Researcher: The target is the twitching motility protein PilT from Actinomycetota, possibly just one domain of it.

Target sequence: MSLVLDAGALLAIDRRDRQVGAILRVAQQERIAVRTSPAAVAQVWRHGARQAQLAKILAGVAAPPLDLETGRRLGALLGVAGGSDVVDAHVASLARADDRVLTSDPDDLRDLLDALAVEADVVRV

Starting binder, 63 residues: MREEYEGLSDEEIVRRIVEFLEEQTGEPYSLEEGRALYEVLRWFKVPGRRRRSGRRLTASLAA

Modelled complex:
């Protein structure tokens, strides 16, 4: 089991959301892997000096690259799901069975996970 | 956390989560908050089902 964060979850960290912060503190203590998309980071990151909490959390988060092969897979996924949000597609593609996807928009992520046939839980933040 | 939770009830684990968070943050946490967090981080499987509604967790945490 691992956690996957979308841009909404990253924004919640940046705003010091109590529950999301607690989830990530316990996940770190339990050595639960945490992943996000570099593109989701780009949607939220503006001024590192003003985003100390986000910077601290991201230091322990894996961010697999959105390379050409991944871009092709995401395009195919969006075609099947009927969507256009590349960043959400990348976030969903990082999820494995029994993972938790933390998101502010659970319906969009659920549609993408269903298209991927991945049995991950979606947690609204 | 880790192997030291073996043999503990879910309620005992939730109390330890709350104690950890209070120690780390200096802020009080309720057992309800600890329970919601435990559900997110520990997959509880209903017989014949793997997915539980993450929506319910979000509803209880969206304060």
């Amino acid at each position: 089991m691992s956690l996957v964060l979308d841009a909404g979850a990253l924004l919640a960290i940046d705003r010091r959301d109590r529950q999301v912060g607690a989830i990530l503190r316990v996940a770190q203590q339990e050595r639960i892997a945490v992943r996000t998309s570099p593109a989701a980071v780009a949607q939220v990151w503006r001024h590192g000096a003003r985003q100390a909490q986000l910077a601290k959390i991201l230091a322990g988060v894996a961010a697999p690259p959105l390379d050409l092969e991944t871009g092709r897979r995401l395009g195919a996924l969006l075609g099947v799901a009927g969507g256009s949000d590349v960043v959400d597609a990348h976030v969903a593609s990082l999820a494995r069975a029994d993972d938790r996807v933390l998101t502010s928009d659970p319906d969009d992520l659920r549609d993408l996970l269903d298209a991927l046939a991945v049995e991950a839980d979606v947690v609204r933040v | 956390m880790r192997e030291e939770y073996e043999g503990l009830s879910d309620e005992e684990i939730v109390r330890r989560i709350v104690e950890f968070l209070e120690e780390q943050t200096g802020e009080p946490y309720s057992l309800e908050e600890g329970r919601a967090l435990y559900e997110v981080l520990r997959w509880f499987k209903v017989p014949g089902r793997r997915r539980r509604s993450g929506r319910r967790l979000t509803a209880s945490l969206a304060a």

What is the site like?

Modeller: It centers on a target helix where hydrophobic A22, I23 and V26 lie between R18, R25 and E30, with strands bearing R100, V123 and R124 nearby. All structures and binding effects here are a prediction model's presumably reasonable guesses, not measurements.

Researcher: The first trial changes the binder's L to I at position 21, E to Y at 33 and W to H at 43. L21 touches target A22, R25 and V26, E33 salt-bridges to R18, and W43 meets R100 and D121. What happens?

Modeller: Predicted affinity falls sharply, and the binder cannot be placed reliably. Losing the salt bridge may contribute, but the changes cannot be separated.

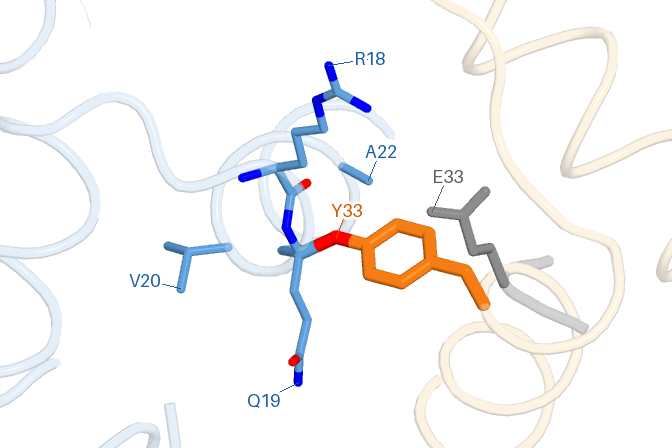
E to Y at position 33 near target R18 and Q19, with old side chains gray, new ones orange and target residues blue. In every panel, a dashed line is a polar contact in that particular model; some don't hold up in repeat predictions, and the text doesn't count them.

Researcher: What about Y to W at position 29, a loop residue resting on target R18?

Modeller: It scores level with the starting design, which stays. W29 also reaches target A22, but binder L37 loses V26, perhaps an even trade.

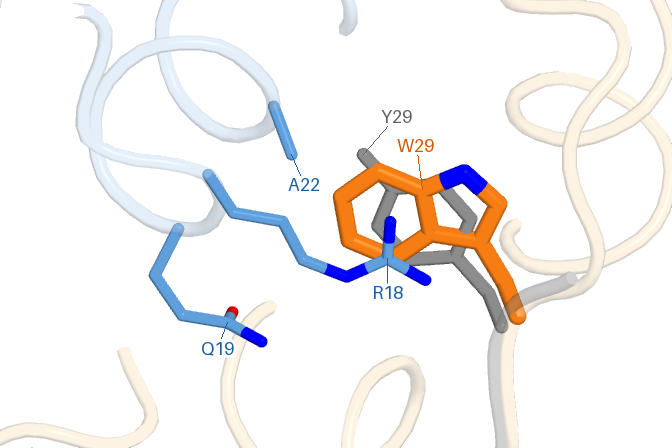
Y to W at position 29, with target R18, Q19 and A22.

Researcher: And L to E at position 21 with W to P at 43? These helix residues touch target A22, R25 and V26, and R100 and D121, respectively.

Modeller: This is expected to be a much stronger binder and becomes the running best. In a shifted pose, E21 keeps target A22 and salt-bridges to R25, while P43 only grazes R100. An acid plausibly suits that arginine, though either change could be responsible.

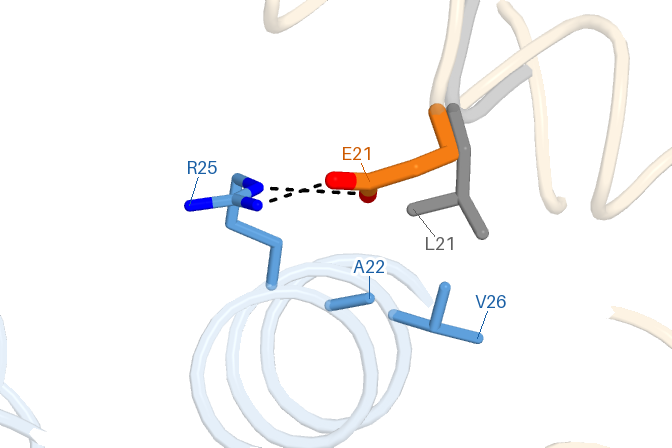
L to E at position 21, with target A22, R25 and V26.

Researcher: Next come E to Q at position 21, R to L at 42 and L to R at 61. E21 pairs with target R25, while the backbones of R42 and L61 hydrogen-bond to R100 and E30, respectively.

Modeller: The variant scores far below the running best. The pose moves, Q21 holds target R25 by a hydrogen bond instead, and L42 and R61 lose contact. Any of these could matter.

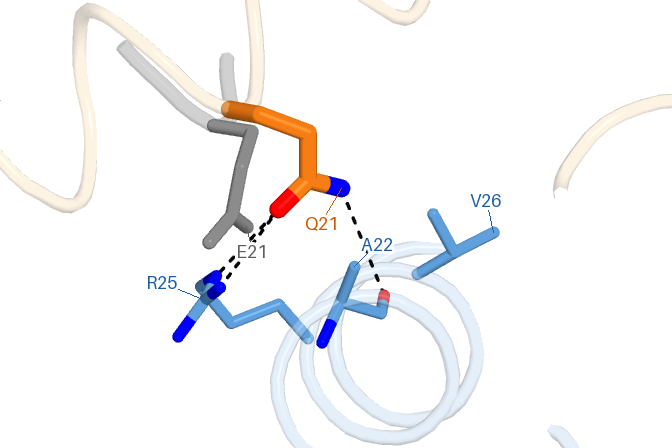
E to Q at position 21, with target A22, R25 and V26.

Researcher: How about L to A at position 37 and L to V at 41? In the second helix, L37 covers target A22, I23 and V26, and L41 covers L3, V26 and I32.

Modeller: Predicted affinity drops steeply, with no trustworthy pose. Shrinking both probably leaves the hydrophobic patch underfilled.

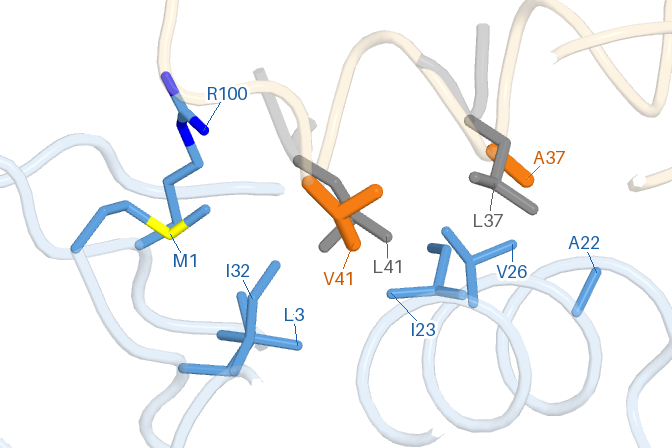
L to A at position 37 and L to V at 41, with target L3, A22, I23 and V26.

Researcher: Take E to Q at position 27, P to Q at 28 and S to N at 60. E27 brushes target R18, P28's backbone hydrogen-bonds to it, and S60 hydrogen-bonds to E30.

Modeller: A much weaker binder is expected. Both glutamines bond to target R18, but N60 loses E30 and the pose shifts. Removing proline may loosen the loop, though that is not isolated.

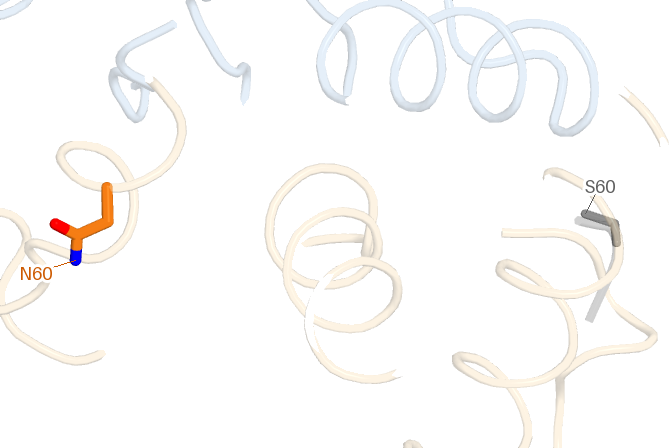
S to N at position 60, with the old binder laid onto the new pose.

Researcher: What of M to Y at position 1, R to D at 2 and P to H at 28? M1 grazes target E30 and I32, R2 salt-bridges to E30, and P28 bonds to R18.

Modeller: It scores far below the running best, and its placement is uncertain. D2 could repel target E30, and the loop proline is again missing.

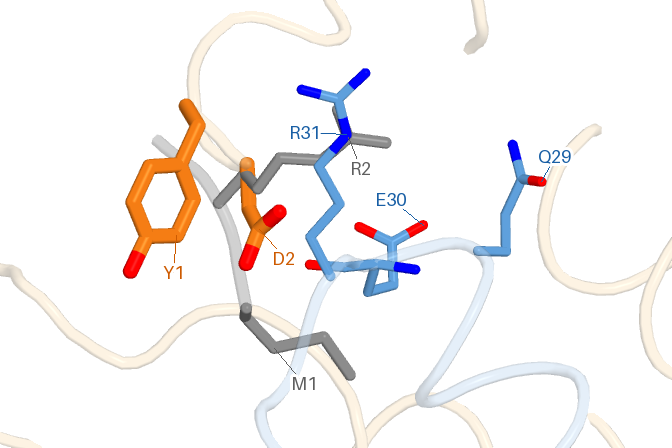
M to Y at position 1 and R to D at 2, laid onto the earlier pose near target Q29, E30 and R31.

Researcher: Now L to V at position 37 alone, where leucine covers target A22, I23 and V26?

Modeller: Predicted affinity rises, and the change is kept. V37 retains target A22 and I23, while binder I17 picks up V26. A compact hydrophobic residue may let the helices settle better.

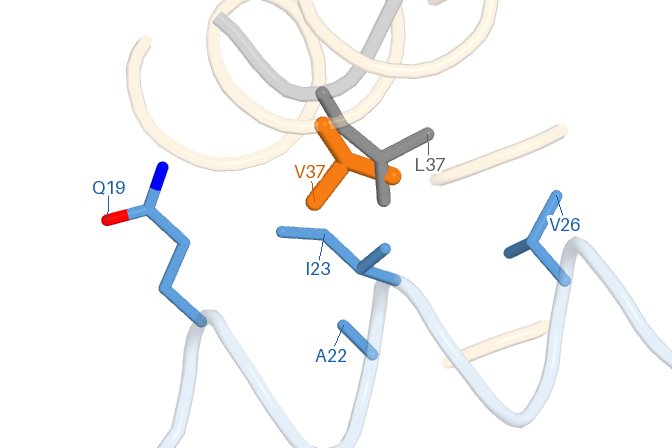
L to V at position 37, with target A22, I23 and V26.

Researcher: And S to D at position 60, a strand residue now only skimming target E30?

Modeller: Predicted affinity holds steady, so serine stays. D60 finds no lasting partner.

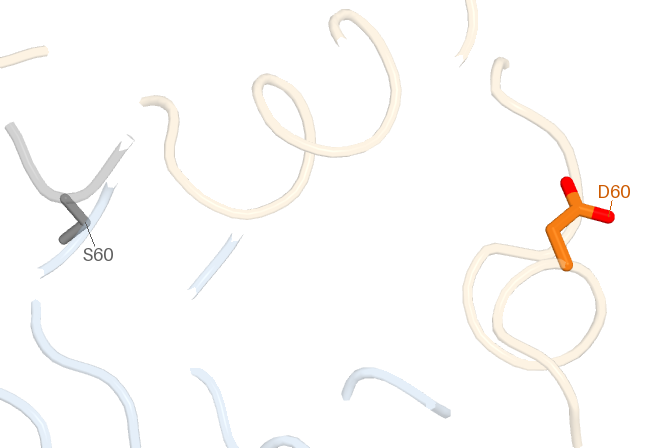
S to D at position 60, with the old binder laid onto the new pose.

Researcher: Suppose S to D at position 60 comes with A to I at 59, which lacks a steady contact.

Modeller: That scores about the same and is not kept. In a shifted pose, I59 pairs its backbone with target V122 and R124, and D60 salt-bridges to R124. The contacts do not explain why nothing is gained.

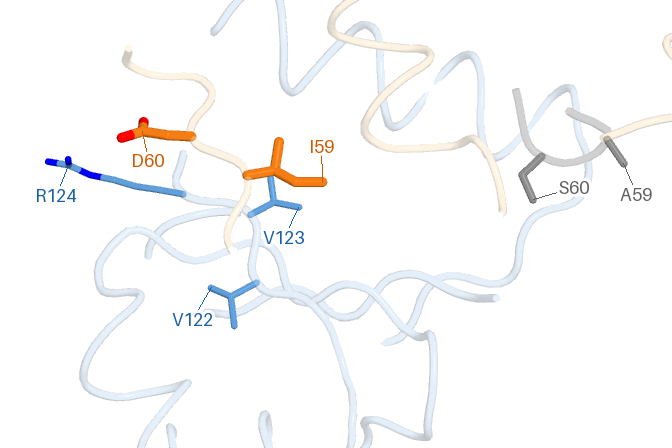
A to I at position 59 and S to D at 60 near target V122, V123 and R124, with the old binder laid onto the new pose.

Researcher: Then E to Y at position 21, K to E at 45 and R to H at 56? Only E21 has steady partners, target A22 and R25.

Modeller: This is expected to be a weaker binder. Y21 keeps target A22 but not R25, E45 touches nothing, and H56 grazes E30. The lost polar link is a plausible cause.

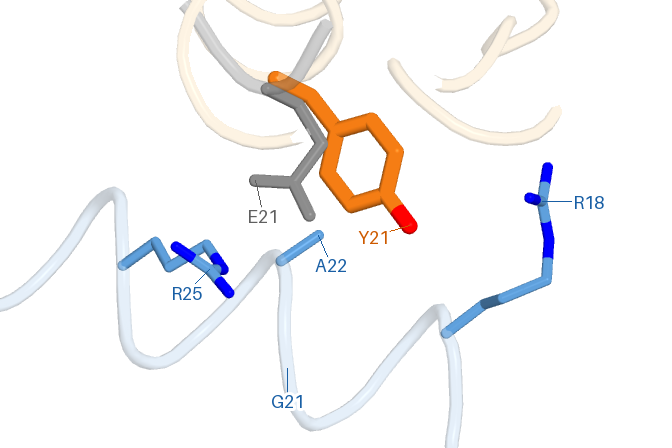
E to Y at position 21, with target A22 and R25.

Researcher: Consider E to D at position 39, R to K at 56 and L to I at 57. Of these, just E39 touches the target, lightly at R100.

Modeller: Predicted affinity is essentially unchanged, and the running best stands. No new residue makes steady contact, as might be expected of conservative peripheral changes.

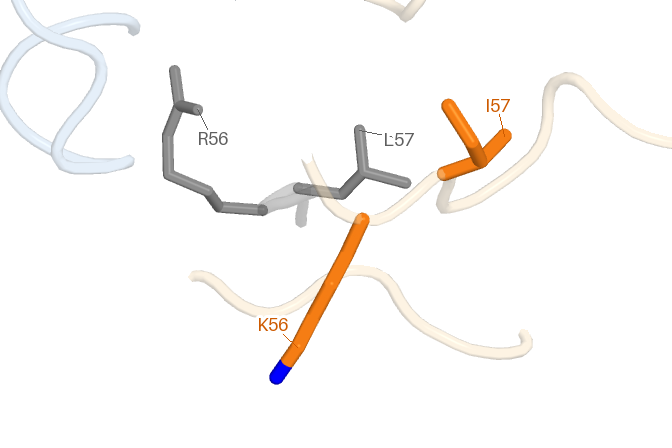
R to K at position 56 and L to I at 57, with the old binder laid onto the new pose.

Researcher: What about E to Q at position 21, giving up the acid facing target R25, with L to P at 57 and A to S at 63, both out of contact?

Modeller: It scores on a par with the running best, which remains. The pose shifts, and Q21 hydrogen-bonds to target R25 and A22's backbone. A neutral partner may suffice, suggesting the earlier drop with glutamine involved positions 42 or 61.

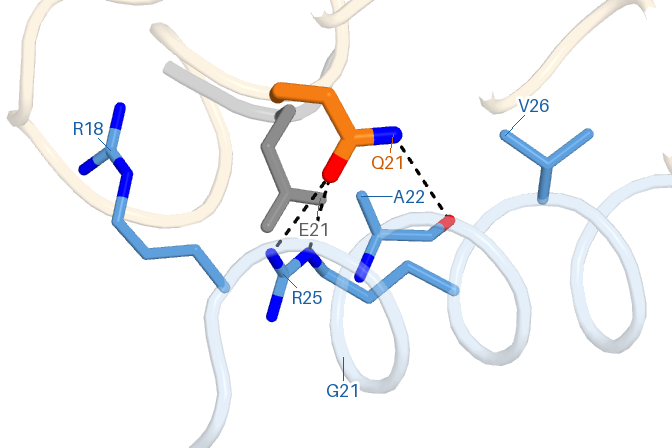
E to Q at position 21, with target A22, R25 and V26.

Researcher: Next, I to V at position 13, K to M at 45 and S to D at 60. I13 and K45 lack steady contacts, and S60 skims target E30.

Modeller: A stronger binder is expected, and all three carry forward. With the pose shifted, M45 lies against target V26 and E30, D60 salt-bridges to R124, and V13 stays clear. Since D60 alone made no difference, methionine extending the hydrophobic contact is a plausible but unproven contributor.

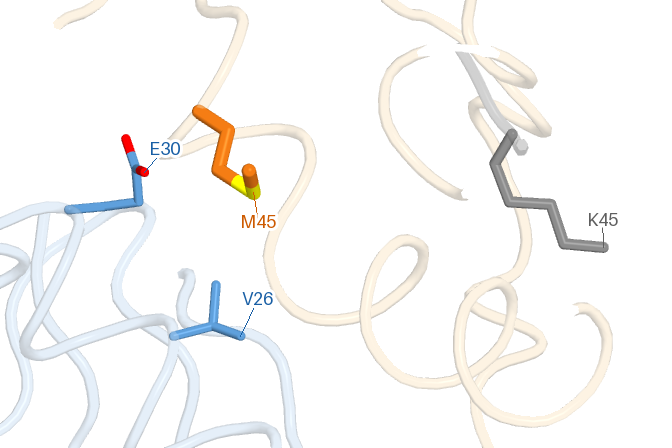
K to M at position 45 near target V26 and E30, with the old binder laid onto the new pose.

Researcher: And E to P at position 3, S to T at 9 and E to A at 39? The first two are loop residues out of contact, while E39's backbone bonds to target R100.

Modeller: This scores above the running best and replaces it. A39 keeps the backbone bond, and binder R2 gains a salt bridge to target E30. P3 and T9 touch nothing, so any help from them is probably indirect.

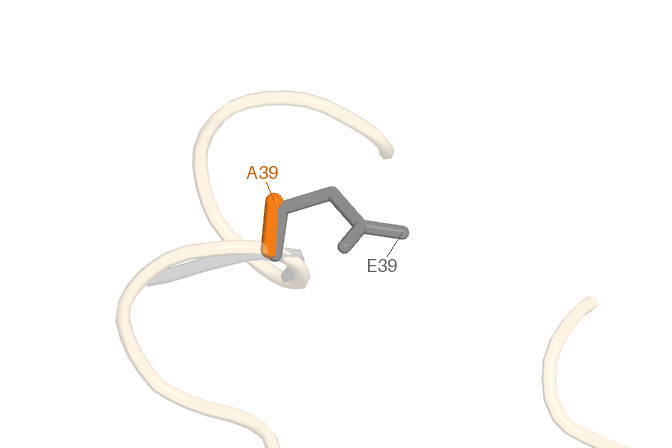
E to A at position 39.

Researcher: How about E to V at position 21, V to A at 40 and L to I at 41? E21 pairs with target R25, V40 touches I23 and V123, and L41 touches L3, I23 and V26.

Modeller: Predicted affinity falls a long way. V21 loses target R25, A40 loses V123, and I41 keeps only V26. Weakened polar and hydrophobic contacts probably share the blame.

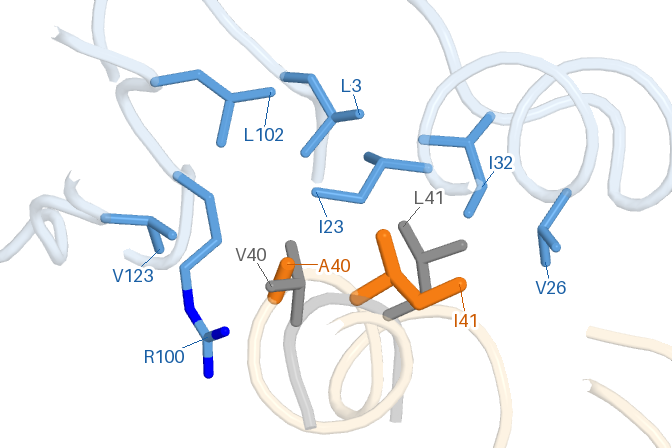
V to A at position 40 and L to I at 41, with target L3, I23, V26 and V123.

Researcher: And V to H at position 37, which sits against target A22 and I23?

Modeller: It is expected to be a far weaker binder. H37 also reaches target V26, but a bulky polar ring probably fits poorly on this nonpolar patch.

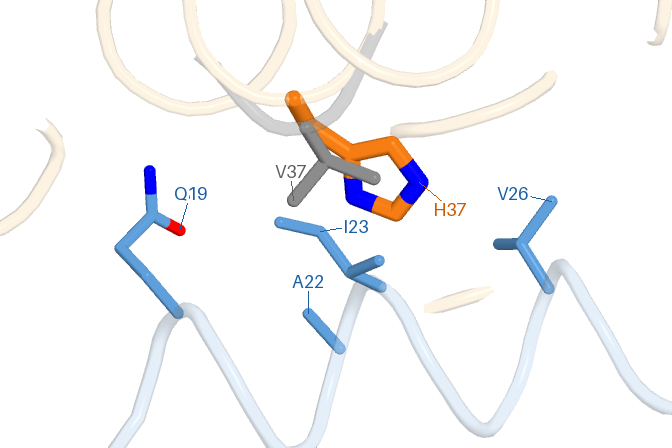
V to H at position 37, with target A22, I23 and V26.

Researcher: Which design is best overall?

Modeller: The one from trial 15, with a confidently modelled interface and predicted affinity far above the start. It carries P3, T9, V13, E21, V37, A39, P43, M45 and D60.

Final sequence: MRPEYEGLTDEEVVRRIVEFEEEQTGEPYSLEEGRAVYAVLRPFMVPGRRRRSGRRLTADLAA

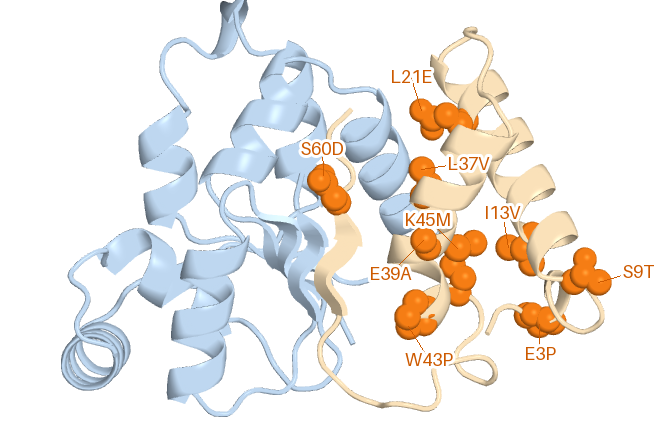
The final complex, with the target pale blue, the binder pale orange and side chains that differ from the start as orange spheres.

Researcher: What does this target want from a binder?

Modeller: The predictions favor hydrophobic cover for target L3, I23 and V26, supplied by binder V37, V40, L41, F44 and M45. At position 37, valine beats leucine and histidine. Around that core, they favor glutamate or glutamine at binder position 21 for target R25, E33 and the P28 loop for R18, and R2 for E30. Binder residues 57 to 61 pair through their backbones with the target's V122 to R124 strand. The predictions argue against a polar ring at 37 and, less certainly because the changes came in groups, against trimming 40 or 41, replacing P28, an acid at 2, or a residue at 21 that leaves target R25 unpaired.